Editing a nanobody against a DUF2188 protein

The target is a DUF2188 domain-containing protein from Cupriavidus: MLGDFVVLPARGGWALKVDGAATAILEYETREEAASIGALMAARRGVSLLIWDEDGGCACVQACAPTLP

The starting nanobody, numbered sequentially along its chain: DVQLVESGGGLVQPGGSLRLSCAYSGSTSTFKMEDWYRQAPGKERELVAGILILDDDSADSTNYADSVKGRFTISRDSAKNTVYLQMNSLKPEDTAVYYCNALGLVNKRIRDYWGQGTQVTVSS

Backbone model:
């Protein structure tokens, strides 16, 4: 969806980016690191996080309304 | 460390305008999100507007809650380490404590920074 975040493979690791954007917000060595940060950011924005695997599969992590401290 | 200080809140009549400021002290080079939130009495804190800082030299991405689109404008002055929220056409339902927030990454770990809040009251 427009404005959603994605985690996808990148050279040397995993990238977190806005879906459809040319550049990454962050890059990490592991998918788990990128997904952890991406889930937090997506929840704060009220959007979804899409997590790709290495063979082209995709899992959606539904973002909830922001939970504040 | 990093500190955030809000200012510019106050009492205003419906249809009026206010400009909130959030001054950041300390190192801000790790920030990825610079956001404004608000919390009305008896309600959960909600995102009002935010700036997502991209990993290249392209323009920053902004986002707004549907309830404020067209009325509020978020902007950043990186030279002054300040984020502004221009609030126009204010309505009674905009009454809340407004908080600035910055989310940074230090050594690949999240650092979450909040101000103390500034009261905005829209009442006749």
């Amino acid at each position: 969806m427009l404005g959603d975040f994605v985690v996808l493979p990148a050279r040397g690791g995993w990238a977190l980016k806005v879906d459809g954007a040319a550049t990454a917000i962050l890059e990490y060595e592991t998918r788990e690191e990128a997904a952890s940060i991406g889930a937090l950011m997506a929840a704060r924005r009220g959007v979804s996080l899409l997590i790709w695997d290495e063979d082209g599969g995709c899992a959606c992590v539904q973002a909830c309304a922001p939970t504040l401290p | 460390d990093v500190q955030l200080v809000e200012s510019g809140g106050g009492l205003v009549q419906p249809g009026g305008s206010l400009r909130l400021s959030c001054a950041y002290s300390g190192s801000t080079s790790t920030f990825k999100m610079e956001d404004w939130y608000r919390q009305a009495p008896g309600k959960e804190r909600e995102l009002v507007a935010g700036i997502l800082i991209l990993d290249d030299d392209s323009a920053d991405s902004t986002n707004y809650a549907d309830s404020v689109k067209g009325r509020f404008t978020i902007s950043r002055d990186s030279a002054k380490n300040t984020v502004y929220l221009q609030m126009n056409s204010l309505k009674p339902e905009d009454t809340a404590v407004y908080y600035c927030n910055a989310l940074g990454l230090v050594n690949k770990r999240i650092r979450d920074y909040w101000g103390q809040g500034t009261q905005v009251t829209v009442s006749s």

Every structure and outcome here is a computed prediction, and none is a laboratory measurement.

1. The starting binder has no dependable placement, so its Met33 in CDR1 and Asp112 in CDR3 have no assignable contacts. Does M33F/D112N tighten or loosen predicted binding? Seemingly neither. Adding a ring and removing a charge leave the placement uncertain.

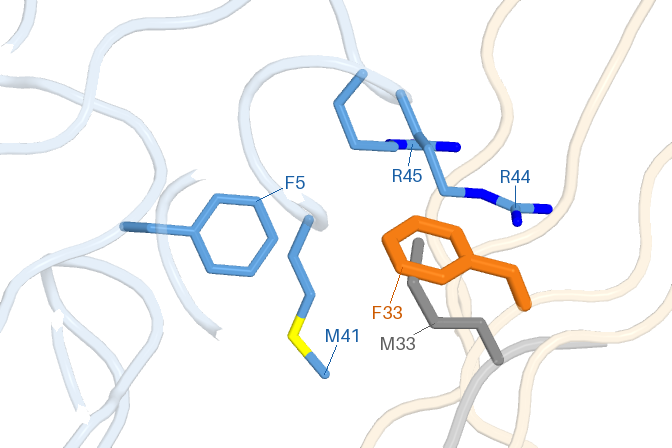
M33F near target Phe5, Met41, Arg44 and Arg45, with old side chains gray, new ones orange and target residues blue. Only one of the repeated predictions is pictured each time, with dashes for its possible hydrogen bonds; some don't hold up in repeat predictions, and the text doesn't count them.

2. What verdict would you give D56S/L103E, in CDR2 and CDR3, where the old contacts are also unknown? Unfavourable; predicted binding goes down. Losing a hydrophobic leucine may matter, but there is no trustworthy interface to explain it.

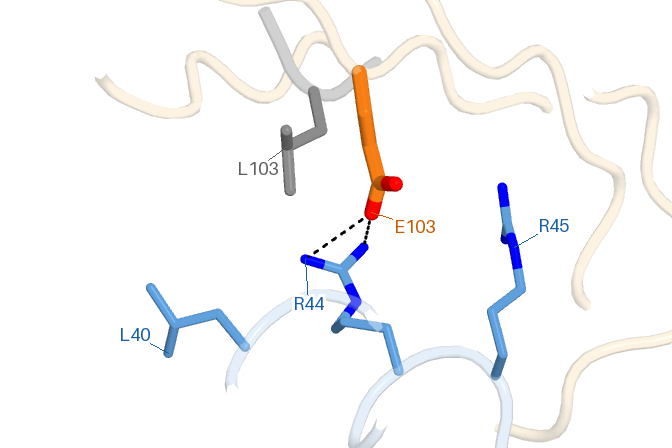
L103E near target Leu40, Arg44 and Arg45.

3. Does M33L/L54V, exchanging hydrophobic residues in the unplaced CDR1 and CDR2, outperform the start? No, the predictions are on par. These conservative edits still yield no convincing pose.

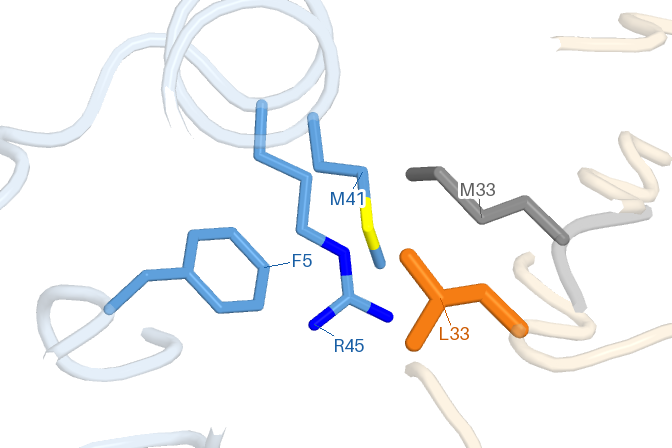
M33L near target Phe5, Met41 and Arg45.

4. Can you tell me whether I51W/L103R, adding bulk to CDR2 and positive charge to CDR3, improves affinity? No, predicted affinity drops. Contacts remain unresolved, though both mutants that put a charge at binder position 103 have lost ground.

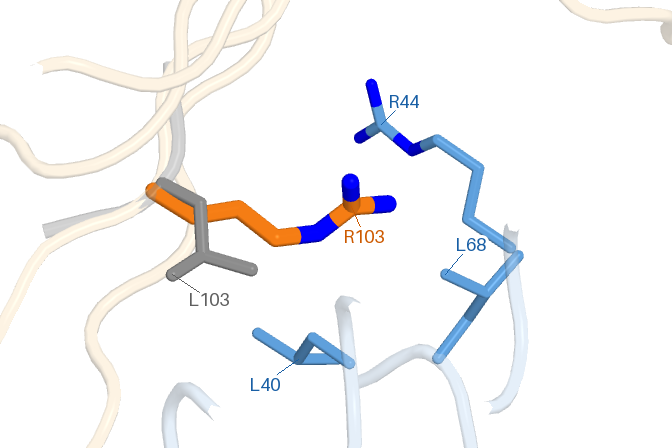
L103R near target Leu40, Arg44 and Leu68, with the old binder laid onto the new pose.

5. Is it true that G50D/I51M, at CDR2 neighbours with no established contacts, binds more poorly than the start? No, modelled binding is comparable. The binder is still unplaced, so this says little about either position.

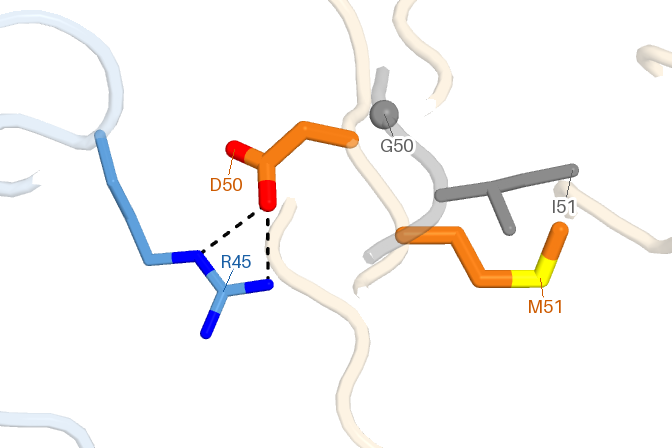
G50D/I51M near target Arg45.

6. What consequence does M33E/L105V have, replacing two hydrophobic residues of unknown contacts in CDR1 and CDR3? Predicted binding becomes stronger, and a credible pose appears. Binder Glu33 forms a salt bridge with target Arg45, while binder Val105 rests against target Leu26 and Ile37. The charge pair plausibly supplies an anchor that phenylalanine and leucine could not, though valine may share the credit. This becomes the best design so far.

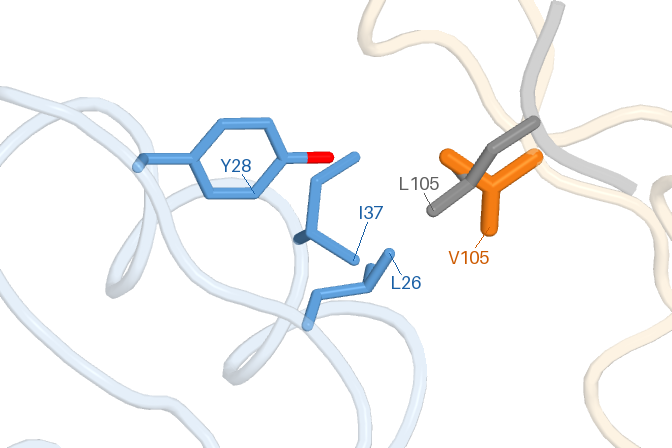
L105V near target Leu26, Tyr28 and Ile37.

7. Binder Leu52 in CDR2 contacts target Phe5, Ile25 and Arg45, and binder Ile110 in CDR3 meets target Leu40. Does L52I/I110Y tighten or loosen binding? It tightens greatly, the prediction says. Ile52 keeps those partners and adds target Val18, while Tyr110 stays against Leu40. Binder Lys32 gains a hydrogen bond to the target's Ile25 backbone, and binder Glu33 settles against target Met41 and Arg44, although binder Lys108 loses its salt bridge to the target's own Glu33. Isoleucine's branching may suit this hydrophobic patch, but neither edit is tested alone. Both carry forward.

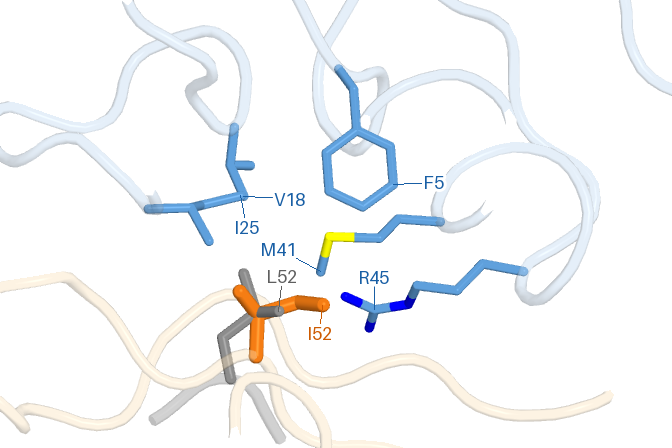
L52I near target Phe5, Val18, Ile25, Met41 and Arg45.

8. Binder Asp55 makes a backbone-to-backbone hydrogen bond with target Ala24, and binder Lys108 grazes target Tyr28, Glu33 and Ile37. What is your verdict on D55Y/K108M? Neutral; predicted binding is flat. Tyr55 keeps the bond, which needs no particular side chain. Met108 sits more snugly against the same residues without evident profit, and neither edit is kept.

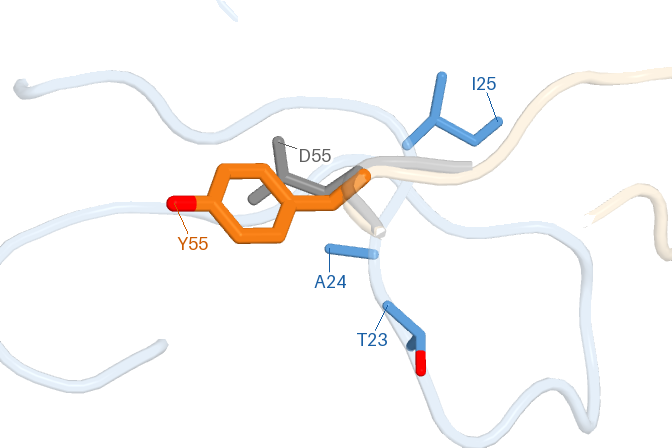
D55Y near target Thr23, Ala24 and Ile25.

9. Binder Leu54 and Asp56 both lean on target Thr23. Does L54G/D56Y outperform the best design so far? No, it is predicted to underperform badly. The pose shifts: Gly54 only brushes target Ala24 and Ile25, Tyr56 meets target Glu27, and binder Lys32 lets go of Ile25. New polar contacts with target Arg45 and Glu29 do not compensate. A flexible glycine and a bulky ring may together unseat CDR2.

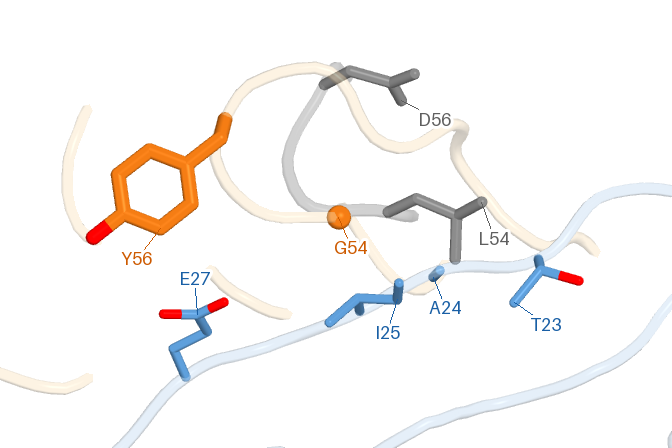
L54G/D56Y near target Thr23, Ala24, Ile25 and Glu27.

10. With binder Leu54 against target Thr23 and binder Tyr110 against target Leu40, would L54I/Y110H improve affinity? No, predicted affinity is steady. Both replacements keep their partners, suggesting some tolerance here. The hydrogen bonds from binder Lys32 and Asp55 to the target backbone disappear at no clear cost, and the edits are set aside.

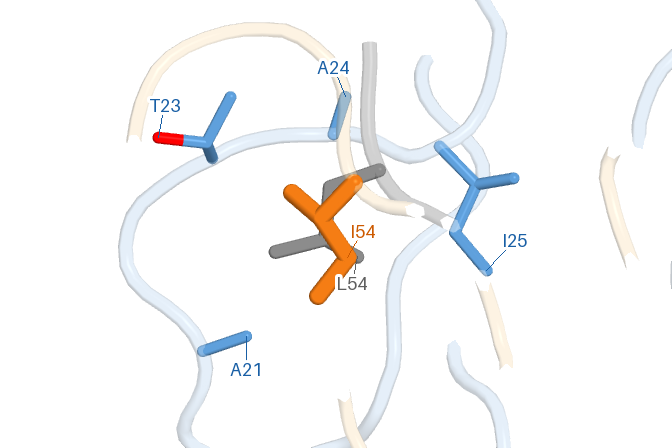
L54I near target Ala21, Thr23, Ala24 and Ile25.

11. Binder Lys32 lies along target Ile25 and Leu26, bonding to the Ile25 backbone, and binder Ile52 fills the patch around target Phe5 and Val18. Does K32H/I52V bind more poorly than the best design so far? Yes, far more poorly in the model, and the placement becomes unreliable. Both side chains are shorter, so lost reach is a likely cause.

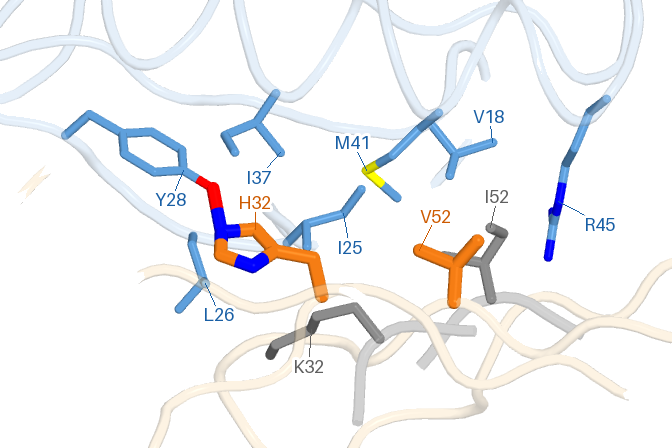
K32H/I52V near target Val18, Ile25, Leu26, Met41 and Arg45.

12. Binder Gly50 just skims target Arg45, and binder Leu103 nestles against target Leu40 and Arg44. What does G50Y/L103I do to binding? It becomes much weaker, by prediction, with no settled pose. Tyrosine may crowd Arg45, or isoleucine may fit the target helix less well than leucine.

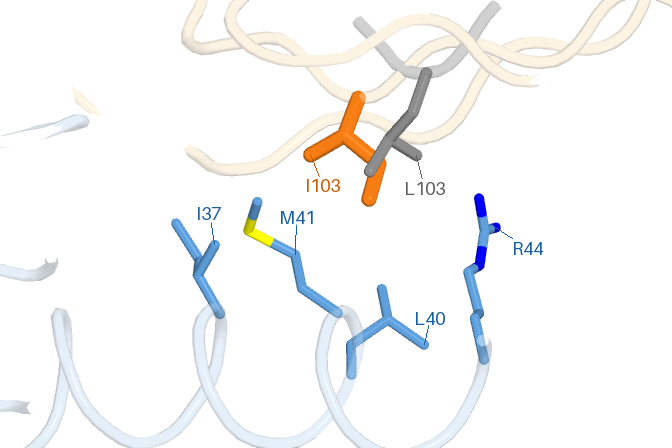
L103I near target Ile37, Leu40, Met41 and Arg44.

13. Binder Glu33 contacts target Met41 and now forms its salt bridge with Arg44, while binder Leu54 touches target Thr23. Does E33Q/L54Y tighten or loosen binding? It loosens, by the look of the model. Gln33 touches Met41 and Arg45 but offers Arg44 only a hydrogen bond. Tyr54 spreads across target Thr23, Ala24 and Ile25, and the binder gains contacts with target Leu68 and Pro69, yet loses those with Val18 and the Ala24 and Ile25 backbone. The missing charge probably matters, though the ring may contribute.

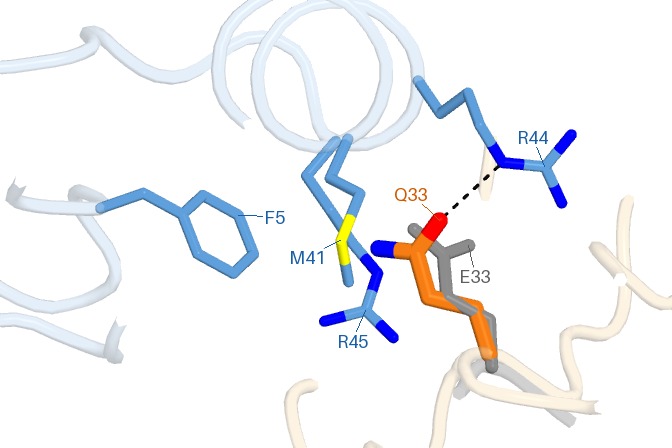
E33Q near target Phe5, Met41, Arg44 and Arg45.

14. What verdict would you give L54K/L103N, which replaces the binder leucines facing target Thr23 and target Leu40 and Arg44? Very unfavourable; predicted binding falls steeply and the pose is uncertain. Asparagine is a poor partner for Leu40, but the isoleucine mutant also suffered, so shape may count as well as hydrophobicity. Lys54 could share the blame.

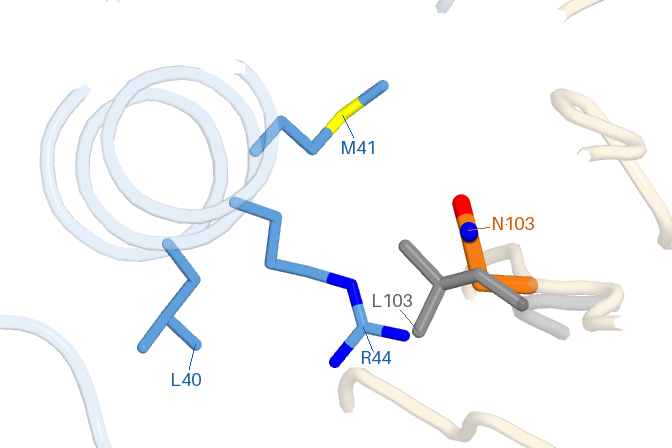
L103N near target Leu40, Met41 and Arg44.

15. Does G50Y/D55W, enlarging the binder residues beside target Arg45 and Ala24, outperform the best design so far? No, it is predicted to do far worse. Trp55 keeps the backbone bond and covers target Thr23 and Ala24. Tyr50 presses on Arg45, and binder Glu33 loses its packing with target Met41 and Arg44. Since an aromatic ring was tolerated at 55 earlier, crowding by Tyr50 is the likelier cause.

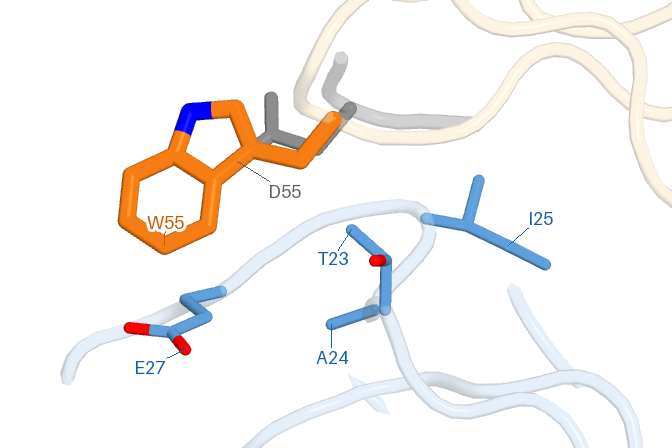
D55W near target Thr23, Ala24, Ile25 and Glu27.

16. Binder Lys32 holds target Ile25 and Leu26, while binder Lys108 has only glancing contacts around target Tyr28. Would K32Y/K108H improve affinity? No, predicted affinity drops sharply, leaving no reliable pose. Position 108 has already accepted methionine, so suspicion falls on 32, where a rigid ring may not follow lysine's path.

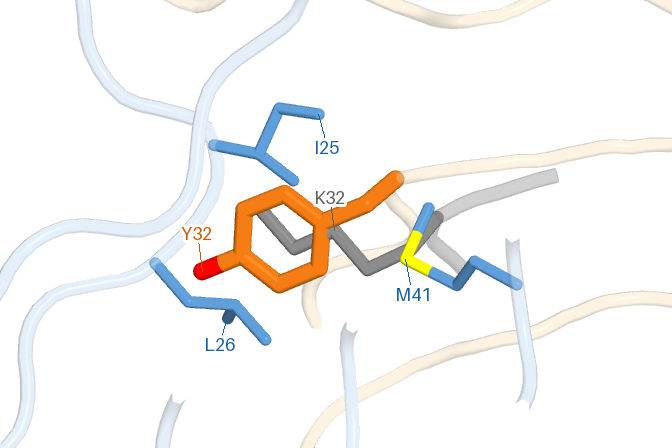
K32Y near target Ile25, Leu26 and Met41.

17. Binder Glu33 pairs with target Arg44, and binder Asp55 with the target's Ala24 backbone. Is it true that E33W/D55F binds more poorly than the best design so far? Yes, much more poorly as computed, and the binder has no clear placement. Tryptophan removes the salt bridge and adds bulk beside the arginines, a likelier problem than phenylalanine at 55.

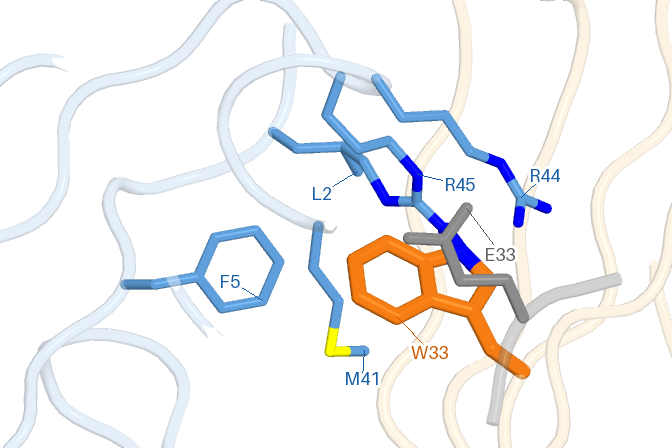
E33W near target Phe5, Met41, Arg44 and Arg45.

18. What follows from K32M/E33D, at the binder residues engaging target Ile25 and Arg44? Predicted binding becomes much weaker, and the pose is again in doubt. Methionine is long but lacks lysine's hydrogen-bonding amine, while aspartate keeps the charge but shortens the reach. Either loss could be responsible.

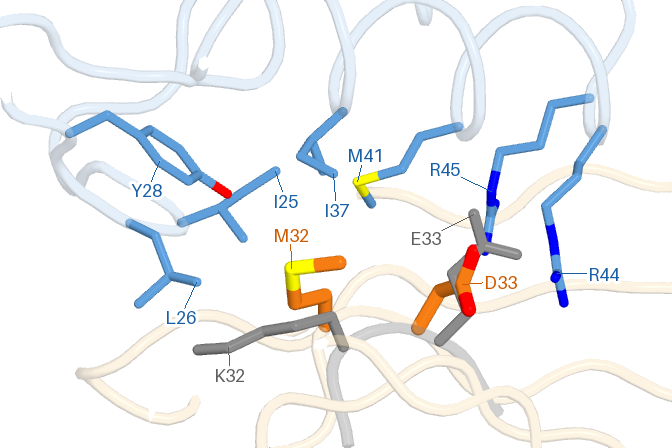
K32M/E33D near target Ile25, Leu26, Met41, Arg44 and Arg45.

19. Binder Leu54 touches target Thr23, and binder Lys108 lightly meets target Tyr28, Glu33 and Ile37. Does L54S/K108T tighten or loosen binding? It tightens, in the prediction. Ser54 retains Thr23, Thr108 sits against target Glu33, and binder framework Asn63 gains a hydrogen bond to target Arg45. Small polar side chains may let the loops seat more comfortably, though the contacts do not single out either edit. Both are kept.

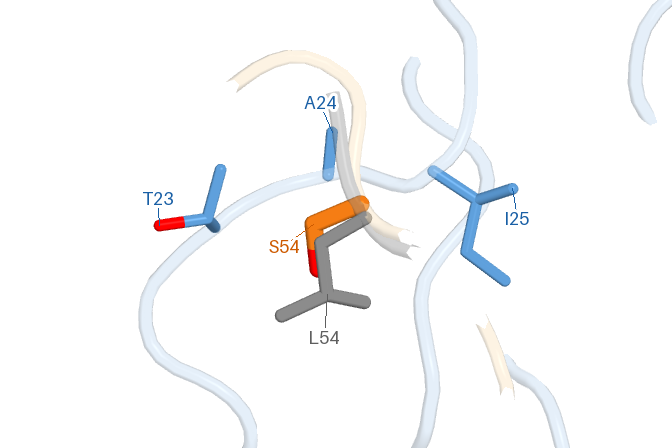
L54S near target Thr23, Ala24 and Ile25.

The best design overall carries M33E/L52I/L54S/L105V/I110Y/K108T and is predicted to bind far better than the start, with a confident interface: DVQLVESGGGLVQPGGSLRLSCAYSGSTSTFKEEDWYRQAPGKERELVAGIIISDDDSADSTNYADSVKGRFTISRDSAKNTVYLQMNSLKPEDTAVYYCNALGVVNTRYRDYWGQGTQVTVSS

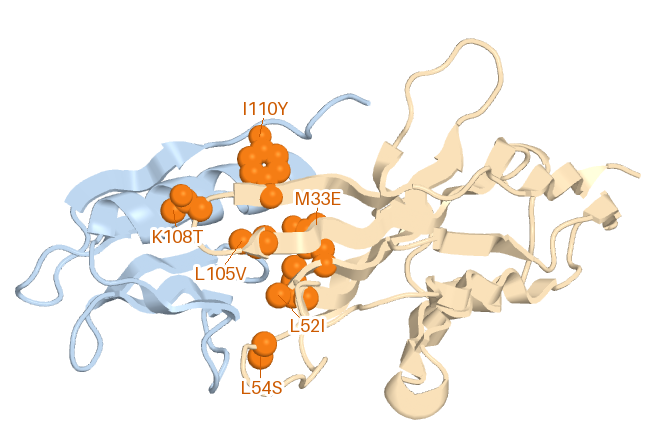
The final complex, with the target pale blue, the binder pale orange and side chains that differ from the start as orange spheres.

So what does this target want? The predictions favor acidic and polar partners for its helical Arg44 and Arg45. Binder Glu33 and Asp35 form salt bridges with both, Asp112 and Asn101 engage Arg44, and Asn63 bonds to Arg45. They also favor well-fitted hydrophobic groups: binder Ile52 against target Phe5, Val18, Ile25 and Met41, Val105 against Leu26 and Ile37, and Leu103 and Tyr110 against Leu40. Binder Lys32 and the backbone of Asp55 secure the target backbone at Ile25 and Ala24, while small polar residues suit binder positions 54 and 108.

Because every edit comes paired, the warnings are inferences. The predictions argue against replacing binder Lys32 or Leu103, shortening or neutralizing binder Glu33, and putting bulk at binder position 50, even when that bulk adds contact with the target.